A loop tyrosine, met by the starting binder with both nonpolar packing and a hydrogen bond, is the most distinctive residue of this site on the bacterial small ribosomal subunit protein bS18.

Target sequence: MLQTKKKIKKVCPIEEAGITYIDYKDTAFLKQYLTKFNRIVPRKYSGTSLRNQKKLARAIKRARYMALLPYIIDPRMYTETASPVEDAAPVKKPEIDPEGVSV

Starting minibinder, 87 residues: QHRLYREFRRFERKVRRYKKPRKKKREVLRFFRILERELKKKPPDDKIAQLARENLSETKKSFKEYGFIDRYFLMNLRNLSRNIDLL

That tyrosine, target Y71, lay against binder helix 4, as did target R64 through A67. Binder helix 3 ran from target K25 and L68 to F37 and I73. All structures and effects on binding described here were computed, and none was measured. Each variant added a mutation to the template, meaning the best design up to that point.

## N79Y

Binder N79, in helix 4, hydrogen-bonded to target Y71 and the backbone of target R64. Tyrosine here was predicted to be deleterious. The variant could not be placed reliably, but a large ring probably cannot reproduce the bonds of a compact amide.

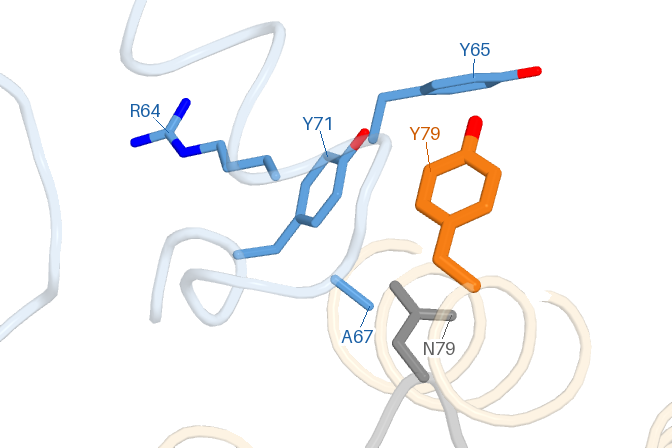
N79Y, with the old side chain in gray, the new one in orange, and target R64, Y65, A67 and Y71 in blue. In every panel, a dashed line is a polar contact in that particular model; a bond that most other predictions lack is treated as absent in the text.

## E54K

Binder E54, in helix 3, only grazed target T27 and K31. Computed binding went down sharply with lysine, and no dependable pose emerged. Reversing the charge may have introduced repulsion from target K31.

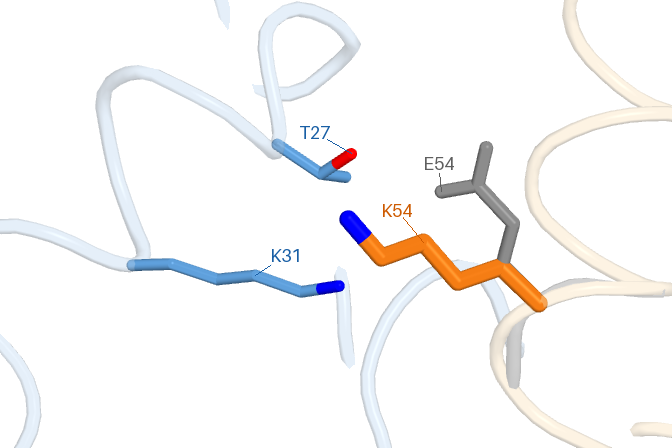
E54K overlaid on the template's pose, near target T27 and K31.

## K20Y

Binder K20 sat in a loop without lasting target contact. The mutation to tyrosine was computed to be strongly unfavorable. The resulting complex was uncertain, and the contacts do not explain the loss.

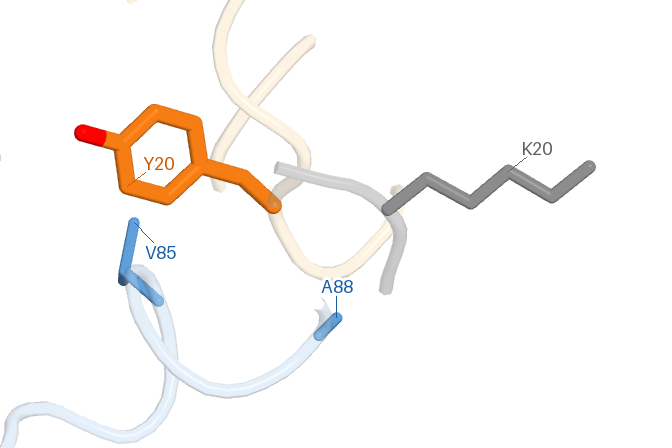
K20Y overlaid on the template's pose, with target V85 and A88.

## K24L

Binder K24, in helix 2, had no consistent partner on the target. Leucine was expected to reduce affinity. The binder's placement became unclear, with no lost contact at this position to account for it.

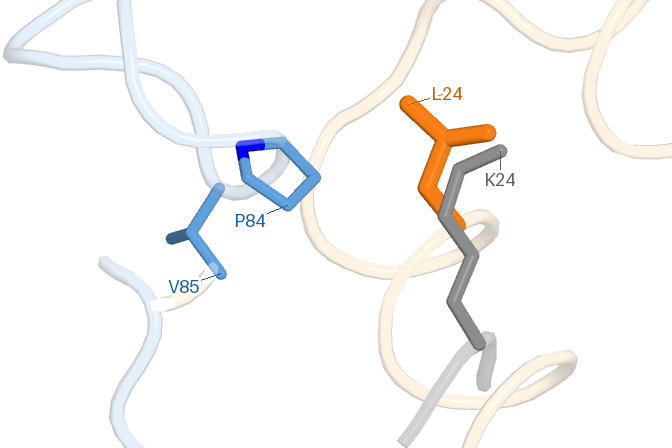
K24L with target P84 and V85.

## N55I

From helix 3, binder N55 hydrogen-bonded to the backbone of target A67 and rested against target L69 and P70. Isoleucine was predicted to be severely damaging. No trustworthy pose was found, plausibly because a hydrocarbon side chain cannot supply that hydrogen bond.

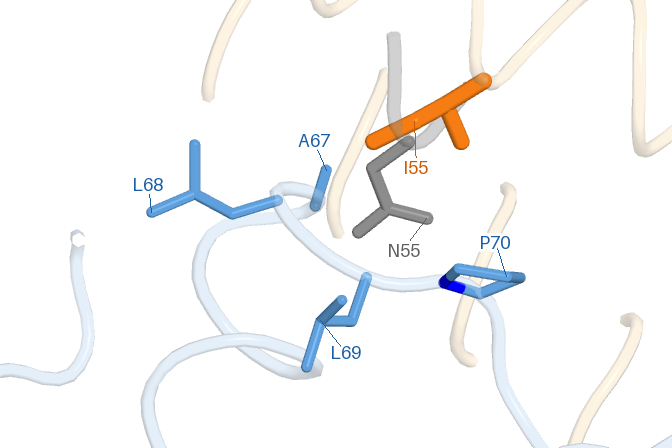
N55I beside target A67, L68, L69 and P70.

## K24M

Methionine replaced binder K24, which lay outside the steady interface. Computed binding went down, and the pose was unresolved. Since leucine fared similarly, the position may prefer a charged or polar residue, although the contacts offer no evidence why.

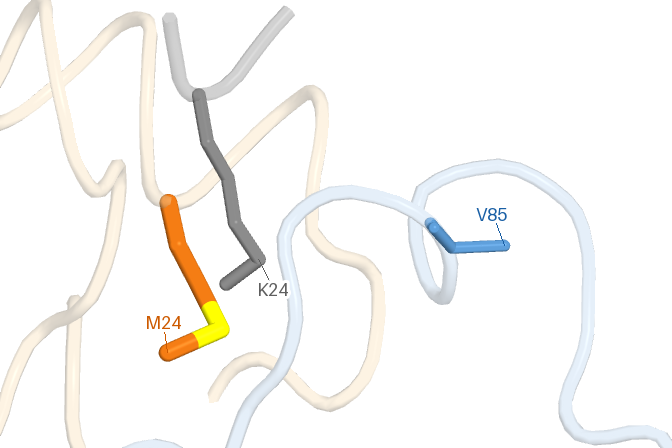
K24M with target V85.

## Y66F

Binder Y66, in helix 3, leaned on target F37 and I73. Removing its hydroxyl was predicted to be highly deleterious and left the arrangement in doubt. Phenylalanine keeps the ring, so the hydroxyl seems to matter, though the starting contacts showed no hydrogen bond for it.

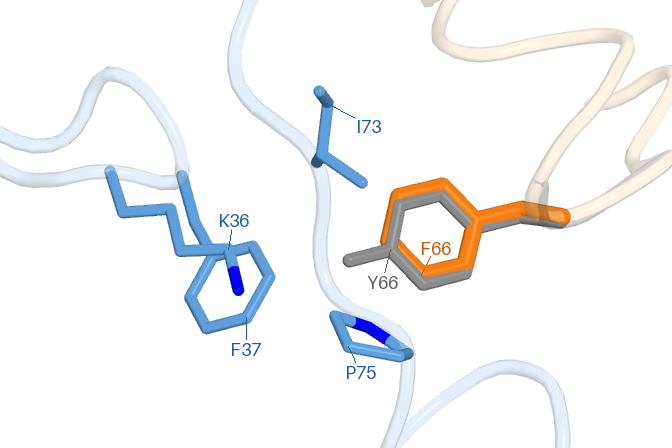
Y66F overlaid on the template's pose, near target F37, I73 and P75.

## L80E

Binder L80, in helix 4, covered target A67. Glutamate there was computed to be unfavorable. Its contacts could not be established, but a carboxylate is probably a poor partner for alanine's methyl group.

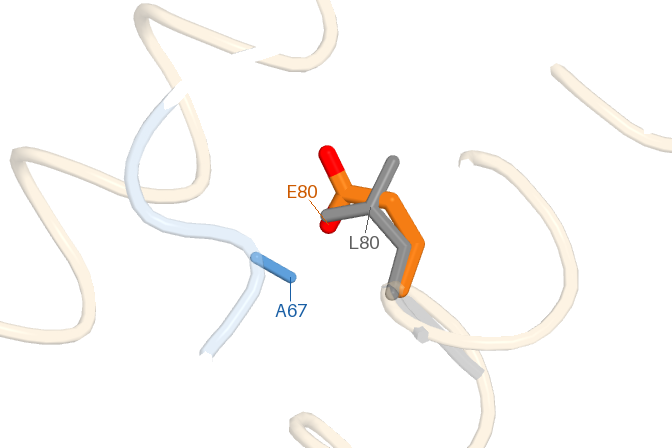
L80E overlaid on the template's pose, beside target A67.

## E58M

Binder E58, in helix 3, formed a salt bridge with target K31. Methionine was expected to reduce affinity greatly. The variant had no well-defined pose, and loss of the charge pair is the likeliest cause.

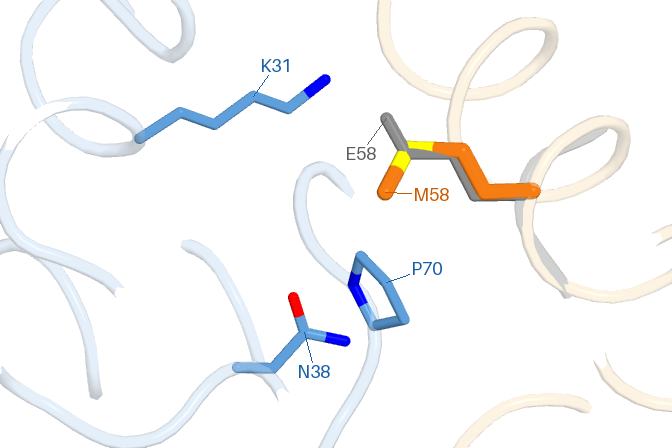
E58M overlaid on the template's pose, with target K31, N38 and P70.

## D70Y

Binder D70, in the loop between helices 3 and 4, made no persistent target contact. Tyrosine was predicted to be damaging. The modelled complex was unreliable, and the contacts leave this result unexplained.

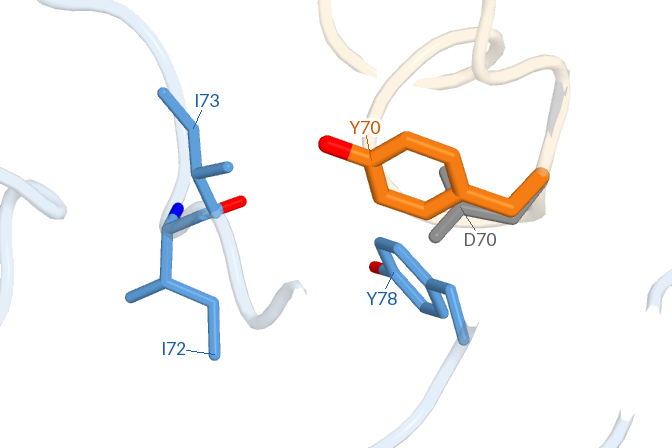
D70Y overlaid on the template's pose, near target I72, I73 and Y78.

## N79W

Tryptophan replaced binder N79, the hydrogen-bond partner of target Y71 and the R64 backbone. Computed binding fell steeply, with no credible placement. Both aromatic substitutions suggest that this spot needs a small polar group, and the bulkier one cost more.

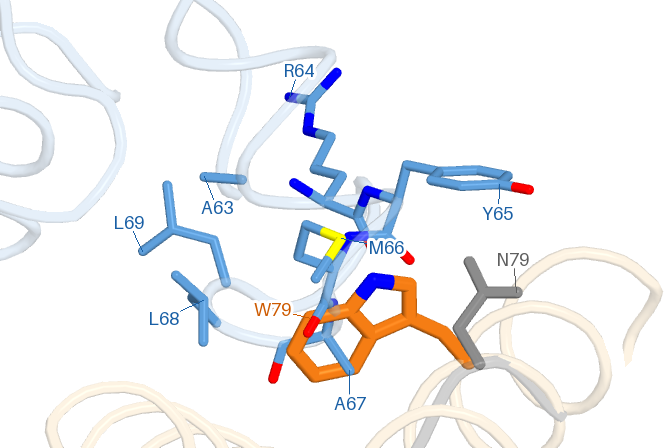
N79W overlaid on the template's pose, among target residues A63 through L69.

## L51N

Binder L51, in helix 3, nestled against target K25, T27 and L68. Asparagine was computed to be very unfavorable. The pose was indeterminate, perhaps because a polar amide covers target L68 poorly. The starting design remained the template.

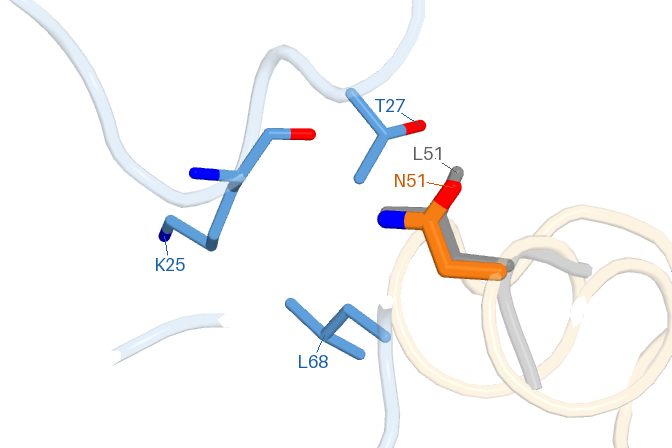
L51N overlaid on the template's pose, with target K25, T27 and L68.

## R82K

Binder R82, in helix 4, lay against target Y65 and hydrogen-bonded to its backbone. Lysine was predicted to be beneficial, and this variant became the template. K82 kept the positive charge but had no stable target contact. The arginine's interactions were apparently dispensable, though the contacts do not explain the gain.

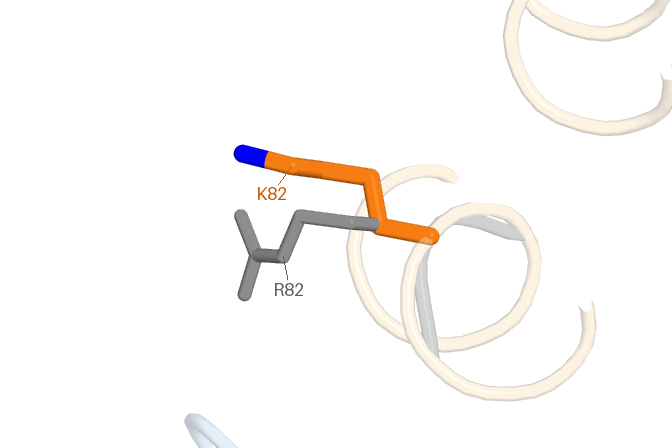
R82K, with the old binder overlaid on the new pose and no target residue close enough to draw.

## F68L

In the R82K template, binder loop residue F68 touched target I73, D74, P75 and M77. Leucine was expected to enhance affinity and was carried forward with R82K. The pose shifted, with binder L68 meeting target Y78 and binder Y66 reaching target P75, while binder N55 lost a hydrogen bond to the backbone of target L69. A smaller nonpolar side chain may have let this end of the binder settle more comfortably.

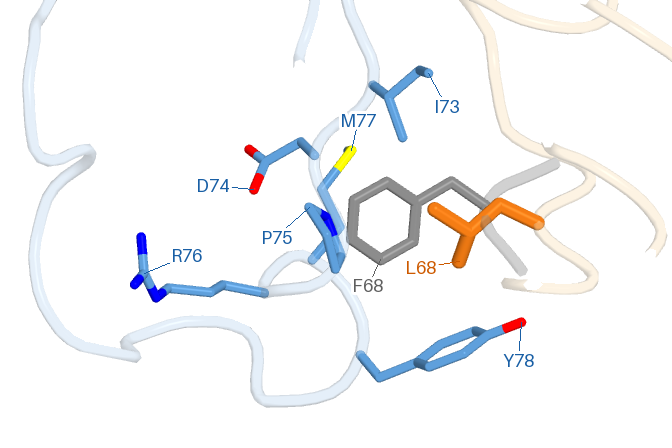
F68L beside target residues I73 through Y78.

## D70S

Binder D70 now rested on target M77. With serine, computed binding went down, so aspartate stayed. In a shifted pose, S70 only brushed target T79 and T81, although binder L68 gained contact with target P75. Because both a larger and a smaller neutral residue were disfavored, aspartate may help shape the loop or supply a useful charge.

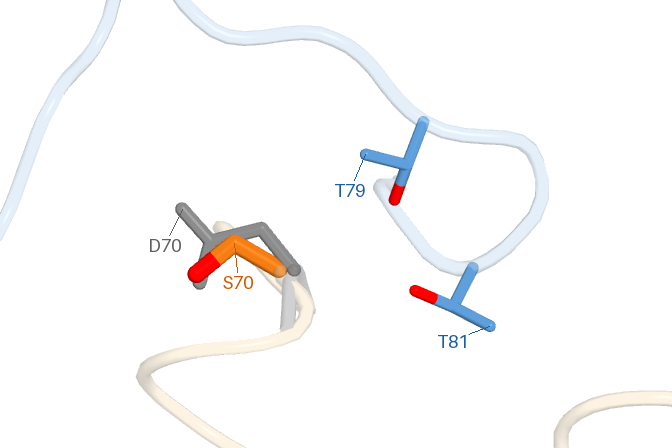
D70S near target T79 and T81, with the old binder overlaid on the new pose.

## A52M

Binder A52, in helix 3, scarcely reached target A67. Methionine was predicted to be advantageous and joined R82K and F68L in the template. The pose shifted, and M52 packed against target L68. Its longer, flexible side chain probably covered nonpolar surface that alanine could not.

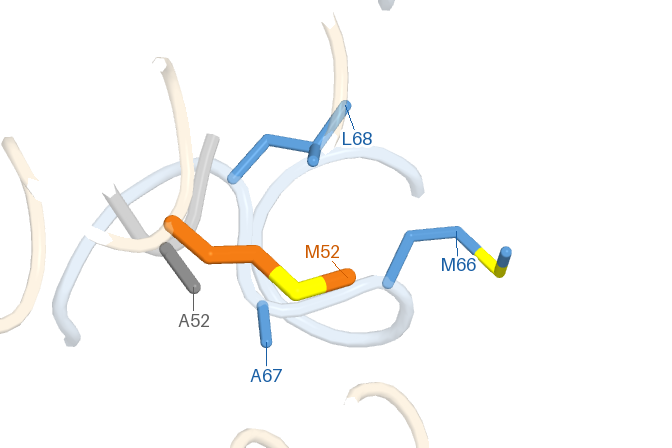
A52M beside target M66, A67 and L68.

## I69H

Binder loop residue I69 had no regular contact with the target. Histidine was computed to be unfavorable and was not kept. H69 touched target I73 and hydrogen-bonded to the backbone of target D74, but the pose moved, separating binder L68 from target Y78 and binder N79 from target A67. The new interactions apparently did not repay those losses.

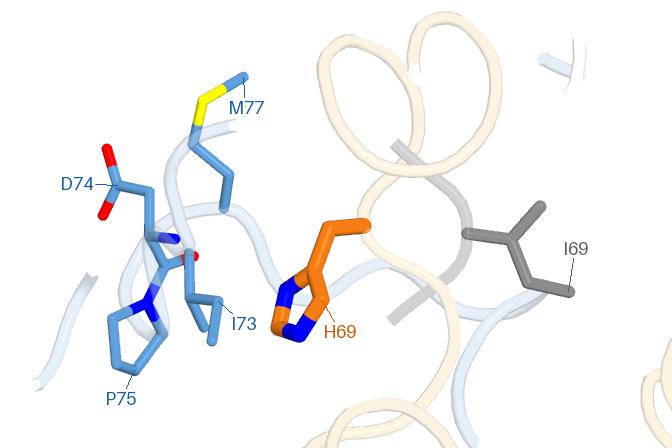
I69H near target I73, D74, P75 and M77, with the old binder overlaid on the new pose.

## What the predictions favor

The best design was R82K+F68L+A52M, with a confidently modelled interface and predicted binding far better than that of the starting design.

Its sequence: QHRLYREFRRFERKVRRYKKPRKKKREVLRFFRILERELKKKPPDDKIAQLMRENLSETKKSFKEYGLIDRYFLMNLRNLSKNIDLL

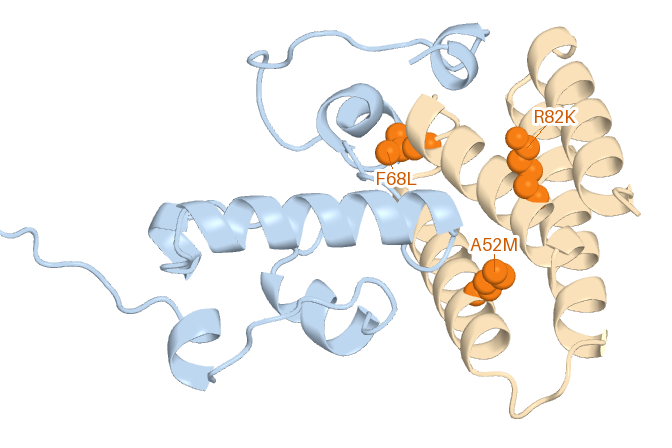
The whole final complex, with the target in pale blue, the binder in pale orange and the side chains of R82K+F68L+A52M as orange spheres.

At the center of the site, the predictions favored compact amides that bond to the target's backbone: binder N55 to target A67, and binder N79 to target R64 as well as to Y71. Binder N83 made a similar bond to target Y65, and binder Y72 and M75 lay against target Y71, but those positions were not varied.

Around that center, the models preferred nonpolar side chains at binder 51 and 52 against target L68, and at binder 80 against target A67. They also favored glutamates at binder 54 and 58 near target K31, and tyrosine over phenylalanine at binder 66. The binder loop did best with leucine at 68, isoleucine at 69 and aspartate at 70, while lysine was preferred to arginine at binder 82.

The predictions argue against aromatic bulk at binder 79, a nonpolar residue at 55, polar residues at 51 or 80, and loss of negative charge near target K31. Contacts alone were an incomplete guide: replacing binder K20 or K24 lowered computed binding from outside the interface, and a new hydrogen bond at binder 69 came with a predicted net loss.